Scientist: An arginine with two lysines for company marks this site, a patch made mostly of strands on GrlR, a bacterial negative regulator of type III secretion. The binder is a nanobody.

The target sequence is MNGIYHVDFASPLGSGSGTVYLENGIMRGGDAVIAYHGTYALTGDTVRAEVSLIKHGAGFSVLGDATNFSLLGKVSGNKVKGTGTVPGIPLQAQISLRKVGEL

The starting nanobody is QVKLQESGGGLVQPGGSLRLSCASSVPVSSLIEIGWYRQAPGKQRELVAGIDKYGVPNYADSVKGRFTISRDDAKNTVFLQMNSLTTEDTAVYYCNAEAIVLKKIYDYWGQGTQVTVSS

Predicted structure:
């Protein structure tokens, strides 16, 4: 899974895109509003990630005021599609990653 | 709602070429990605190639160097040039578009076009 990814995401609060780096179980990245940092694990074609969110820019986050979320996704070739959920909040985001480069 | 129409499938000998087209009812530049999946009998549908709204292509390893995806934004159409075809490329090829509509990510599918590579 190591690589540089473009991410598209959507929730009831809006949509956006960003960049994600996946390397050896470590996820890093961001968009104009949020920085991402966390870990991921792949079992078969299923990926699970736990992600910390750090607001650094002005604007709306599609995850509101959340400081973390959990991702569950499926890997198919160079793509990952899944959903993100926020502990304690009935908010769900759809997430689509596409590999755009190697590390 | 996005509607997709494939064309260009058919029968071809090994080593031959085909060009698939997919016409979109919406601007292709408004889609997250548009491209092709294929499904051979008894196999799962697999990604073949896609091209995103920025023009960045993505290829399955099995087709890299043989297939080229391109788009014509003025005609809302994407093309798959398939060269050096083998019998392993025999499948139904489905156009697929991934889009954000009303704050949700959807997949839209064409009805498919058969590609048969046979001696």

How do they meet?

Colleague: Numbering each chain sequentially, without an antibody scheme, the target's Arg98, Lys79 and Lys81 face the binder's acidic Glu33, Asp52, Glu98 and Asp107. The binder's CDR3 loop also reaches the target's Phe9, Ala10 and Pro12. Every structure and binding effect here comes from computation, with no measurement behind it.

Scientist: Call the best design so far the template, beginning with this nanobody. What does the swap K103T do?

Colleague: Predicted binding is essentially unchanged, so the template stays. In CDR3, Lys103 rests on the target's Pro12 and hydrogen-bonds to its backbone. Threonine gives up that bond but touches both Ser11 and Pro12, perhaps an even trade.

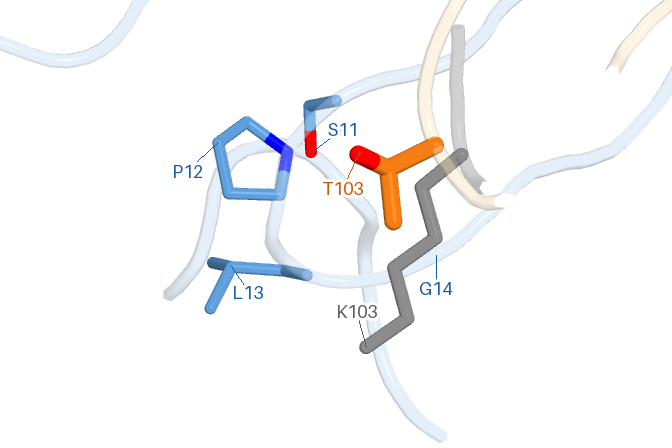
K103T, with the old side chain gray, the new one orange and target Ser11, Pro12, Leu13 and Gly14 blue. Throughout, dashed lines are the polar contacts of just the one model drawn; the text counts only contacts that most of the models share.

Scientist: And I105T, in the same loop?

Colleague: That mutant scores far below the template. Ile105 lies against the target's Phe9, Ala10 and Gln94, with a backbone hydrogen bond to Gln94. With threonine, no reliable binding arrangement emerges. A smaller, polar side chain probably covers this partly nonpolar patch poorly.

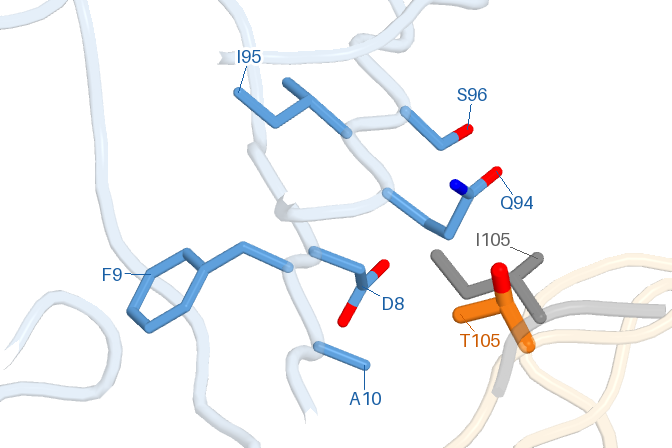
I105T beside target Phe9, Ala10, Gln94 and Ile95.

Scientist: What about K103N with I105V?

Colleague: Predicted affinity is lower. The nanobody's placement becomes uncertain, including its contacts with target Pro12 and Phe9. Valine is nonpolar but one carbon smaller than isoleucine, so it may fill less space, though asparagine could share the blame.

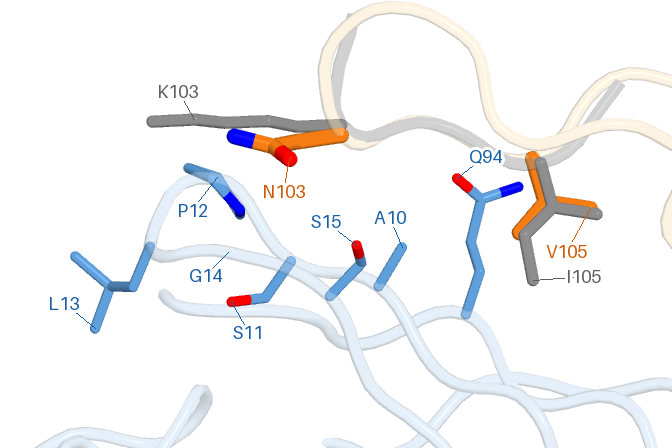
K103N and I105V near target Ala10, Pro12 and Gln94.

Scientist: How does D52E fare, in CDR2?

Colleague: It is predicted to diminish binding. Asp52 forms a salt bridge with the target's Arg98, whereas the mutant has no dependable fit. Glutamate keeps the charge, so its extra length may be awkward in this particular template.

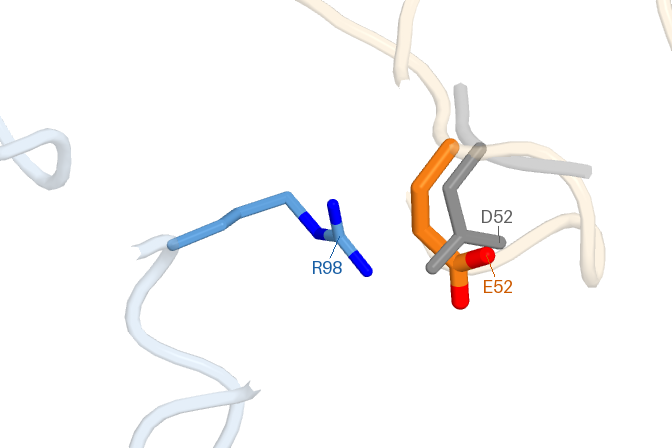
D52E next to target Arg98.

Scientist: Suppose K103T, I105V and D107Y come together?

Colleague: The modelled interaction gets much weaker, with no convincing complex. K103T alone is neutral, which points toward the other swaps or the combination. Valine trims the side chain facing target Phe9, and tyrosine removes the charge that pairs CDR3's Asp107 with target Lys81.

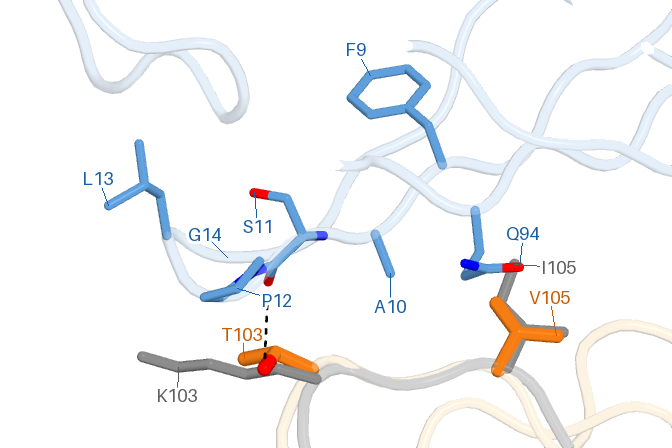
I105V and K103T with target Phe9, Ala10, Pro12 and Gln94.

Scientist: What happens with I32P, E98M and D107P?

Colleague: Predicted binding is sharply reduced, and the docking is unresolved. In the template, CDR1's Ile32 touches target Asp8, while CDR3's Glu98 bridges both target lysines and hydrogen-bonds to Ser96. Losing two acids could hurt, as could the backbone constraints of two prolines.

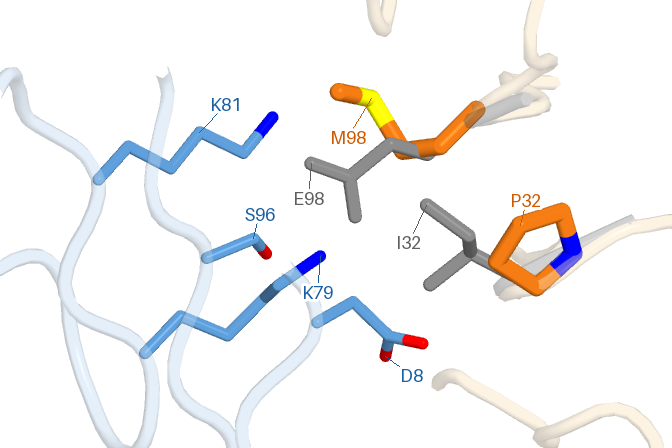
E98M and I32P laid onto the template's pose, near target Asp8, Lys79, Lys81 and Ser96.

Scientist: And Y59G with D107N?

Colleague: This pair scores far below the template and finds no settled position. Asparagine resembles Asp107 in size but cannot form its salt bridge to target Lys81. CDR2's Tyr59 only grazes target Asn78, though glycine there might loosen the nanobody itself.

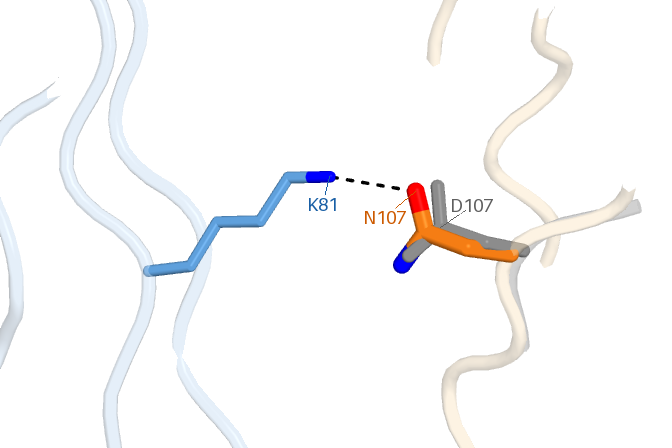
D107N beside target Lys81.

Scientist: What do E98L, K104G and D107Q do to CDR3?

Colleague: Predicted affinity is much lower, without a trustworthy structure. Both acids facing target Lys81 become neutral, a plausible cause. The binder's Lys104 merely brushes target Ala10 and Gln94, but glycine could add unhelpful flexibility.

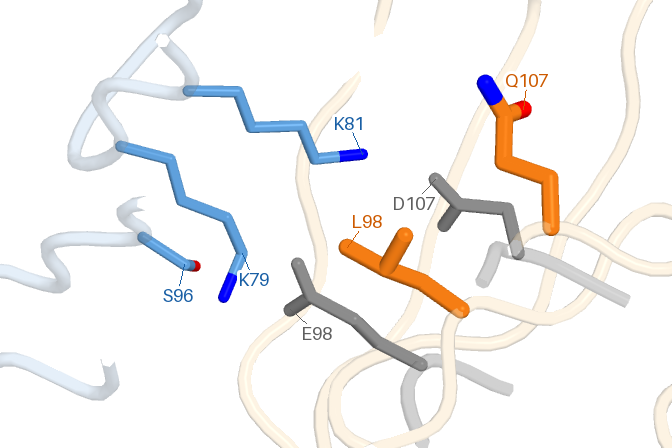
E98L and D107Q with target Lys79, Lys81 and Ser96.

Scientist: How about E33Y in CDR1, with Y54H and N58E in CDR2?

Colleague: Together they are predicted to diminish binding greatly. In the template, Glu33 pairs with target Lys79, Asn58 hydrogen-bonds to target Asn78, and Tyr54 hardly reaches target His6. The mutant cannot be placed reliably, and losing Glu33's salt bridge is only one candidate explanation.

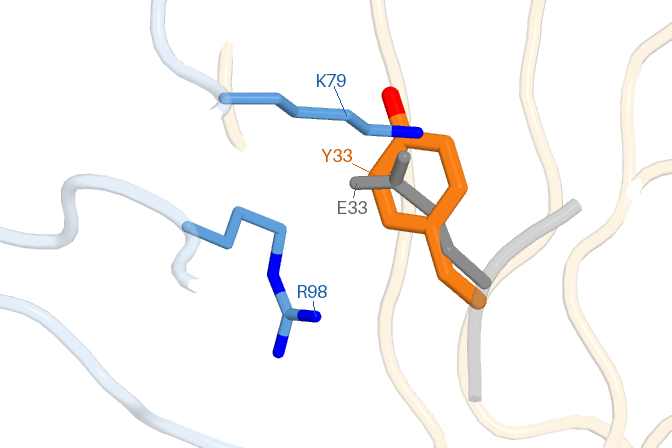
E33Y near target Lys79 and Arg98.

Scientist: And I32S, D52Y and E98A?

Colleague: The modelled interaction gets far weaker, leaving no clear fit. Serine shrinks the side chain against target Asp8, while the other swaps remove acids paired with target Arg98, Lys79 and Lys81. Poorer charge matching probably contributes.

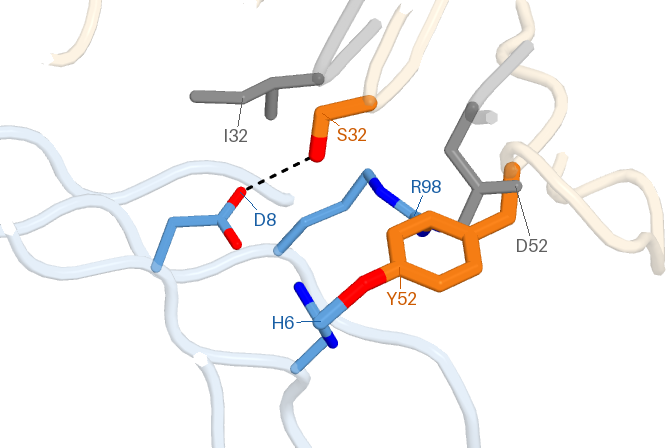
D52Y and I32S beside target His6, Asp8 and Arg98.

Scientist: What does E98K do alone?

Colleague: Predicted binding is greatly reduced, and no credible complex emerges. This mutant isolates the binder's Glu98. An acid bridging target Lys79 and Lys81 becomes a positive side chain, which they would be expected to repel.

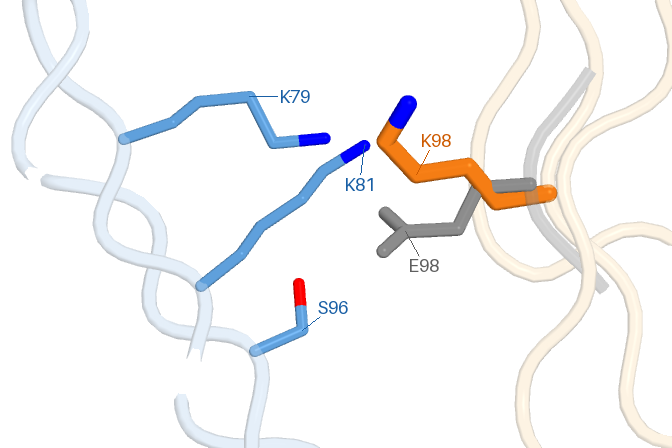
E98K laid onto the template's pose, with target Lys79, Lys81 and Ser96.

Scientist: What about K103P?

Colleague: Predicted binding is improved, and this becomes the template. Proline trades lysine's hydrogen bond for packing against target Ser11 as well as Pro12. Threonine does that without benefit, so proline's ring may help by shaping the loop. Elsewhere, binder Lys53 gains a salt bridge to target Asp8, and binder Leu102 and Lys104 settle against target Gly14 and Gln94, respectively, although Ile105 loses its backbone hydrogen bond.

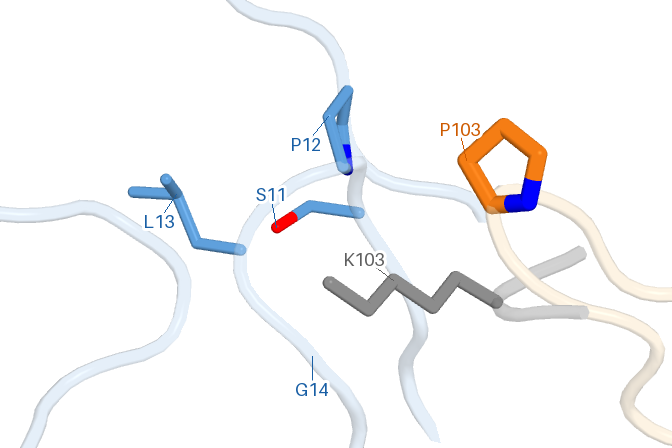
K103P beside target Ser11, Pro12, Leu13 and Gly14.

Scientist: How does D52E fare on this template?

Colleague: Predicted binding is about unchanged, so the swap is not kept. Glu52 still touches target Arg98 but loses the salt bridge, and binder Lys53 loses its bridge to Asp8. Those losses don't explain the neutral result. The swap's effect seems to depend on the surrounding sequence.

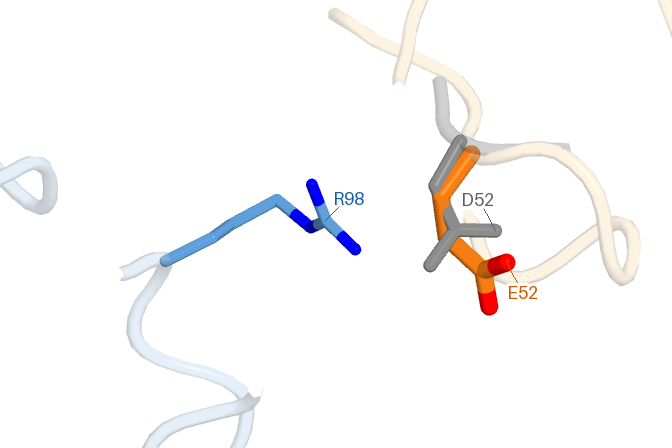
D52E with target Arg98.

Scientist: And D52E together with K53R and K104E?

Colleague: Predicted affinity is higher, and all three enter the template. Glu52 bridges to target Arg98, as aspartate does, and adds packing and a hydrogen bond with His6. Arg53 retains the bridge to target Asp8, and Glu104 the contact with Gln94. Binder Ile32 and Glu33 now touch Arg98, and binder Val56 meets target Val100. Since D52E alone is neutral, the gain appears to need at least one companion swap.

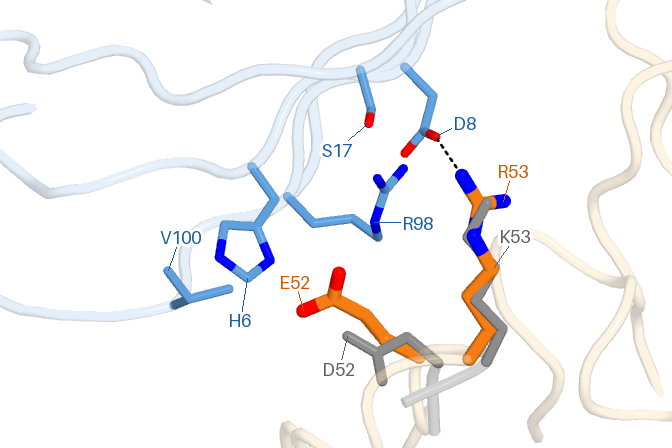
D52E and K53R among target His6, Asp8, Arg98 and Val100.

Scientist: What comes of Y54F with I100N?

Colleague: That mutant scores far below the template, with its placement uncertain. Phenylalanine lacks the hydroxyl of Tyr54, a residue that now hydrogen-bonds to target Ser17. Asparagine puts a polar group where CDR3's Ile100 rests on target Ser15. Either change could be responsible.

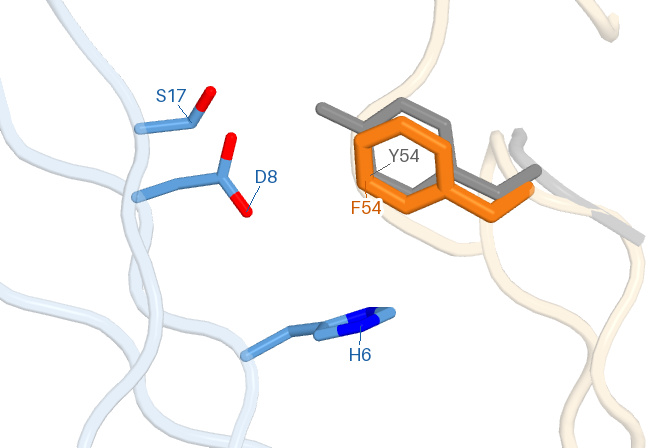
Y54F laid onto the template's pose, near target His6, Asp8 and Ser17.

Scientist: What about P57K and N58R, in CDR2?

Colleague: The pair is predicted to boost binding and joins the template. Position 57 makes no lasting target contact before or after. Asn58 by now only skims target Asn78, whereas Arg58 lies against target Arg98, which binder Ile32 stops touching. That puts positive charge close to Lys79 and Arg98, so the contacts don't readily explain the gain. Nearby binder acids may offset the repulsion.

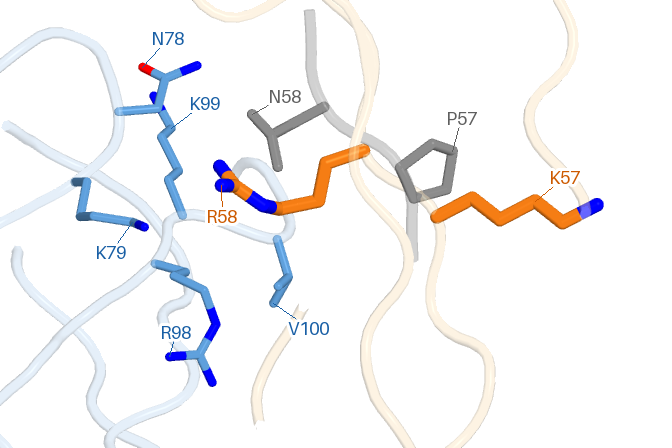
N58R and P57K near target Asn78, Lys79 and Arg98.

Scientist: And E98Y, I105F and D107S?

Colleague: Predicted affinity is far lower, with no dependable arrangement. Binder Glu98 now bridges target Arg98 as well as both lysines, and these swaps remove its charge and Asp107's. Phenylalanine may also crowd Ile105's place against target Phe9, Ala10, Gln94 and Ile95.

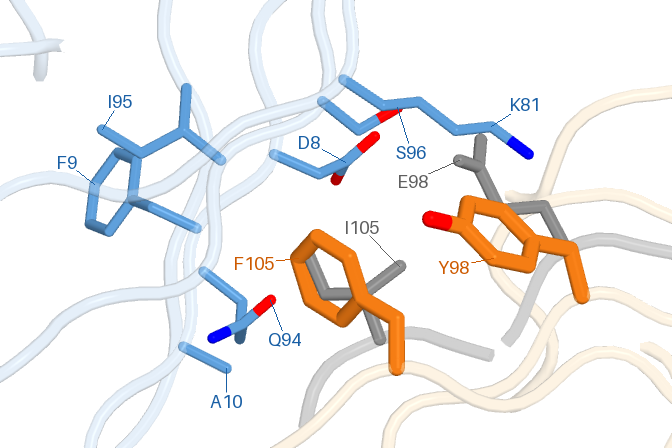
I105F and E98Y with target Phe9, Ala10, Lys81, Gln94 and Ser96.

Scientist: How do E98R, L102F and P103N fare?

Colleague: The modelled interaction gets much weaker, and the complex is poorly defined. Arginine, like lysine at this position, probably repels the target's basic cluster. The other swaps may disturb Leu102's contact with target Gly14 and Pro103's with Ser11 and Pro12.

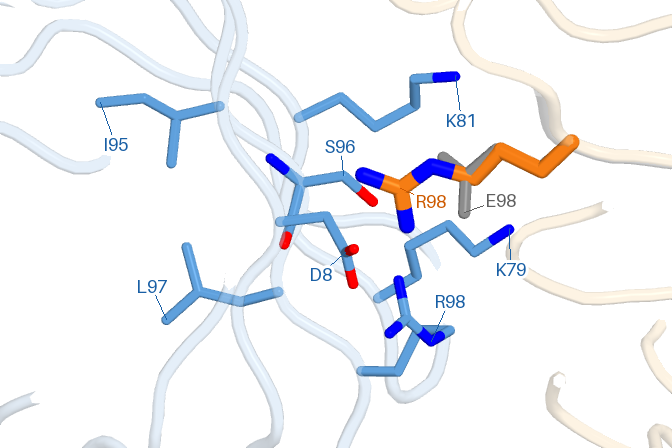
E98R laid onto the template's pose, with target Lys79, Lys81, Ser96 and Arg98.

Scientist: Which design is best overall?

Colleague: The one carrying D52E, K53R, P57K, N58R, K103P and K104E. It scores far above the start, and its interface is predicted with confidence.

Its sequence is QVKLQESGGGLVQPGGSLRLSCASSVPVSSLIEIGWYRQAPGKQRELVAGIERYGVKRYADSVKGRFTISRDDAKNTVFLQMNSLTTEDTAVYYCNAEAIVLPEIYDYWGQGTQVTVSS

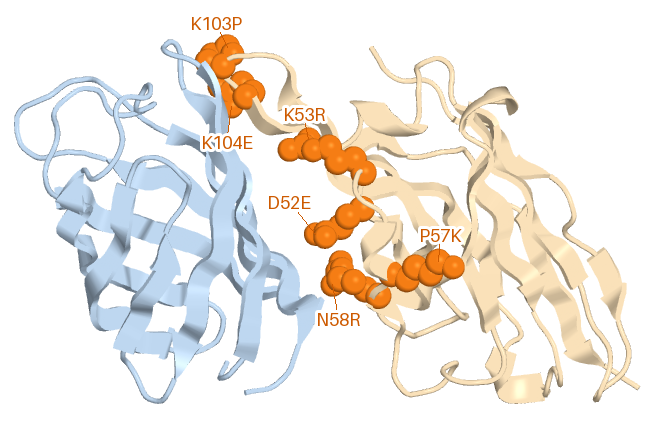
The whole final complex, with the target pale blue, the binder pale orange and side chains that differ from the start as orange spheres.

Scientist: So what does this target want from a binder?

Colleague: The predictions favor acids facing its basic cluster: binder Glu98 against target Lys79, Lys81 and Arg98, Asp107 against Lys81, and an acid at 52 against Arg98, its preferred length depending on context. The target's Asp8 suits a positive side chain at binder position 53. In CDR3, they favor nonpolar Ile105 over target Phe9 and Ala10, and proline at 103 beside target Pro12. Binder Glu52, Arg53 and Glu104 are supported as a group, and Lys57 and Arg58 as a pair.

They argue most directly against a positive charge at binder position 98 or a small polar residue at 105. Neutralizing Glu33 or Asp107, or replacing Tyr54 or Ile100, also looks risky, though that evidence comes only from combined swaps.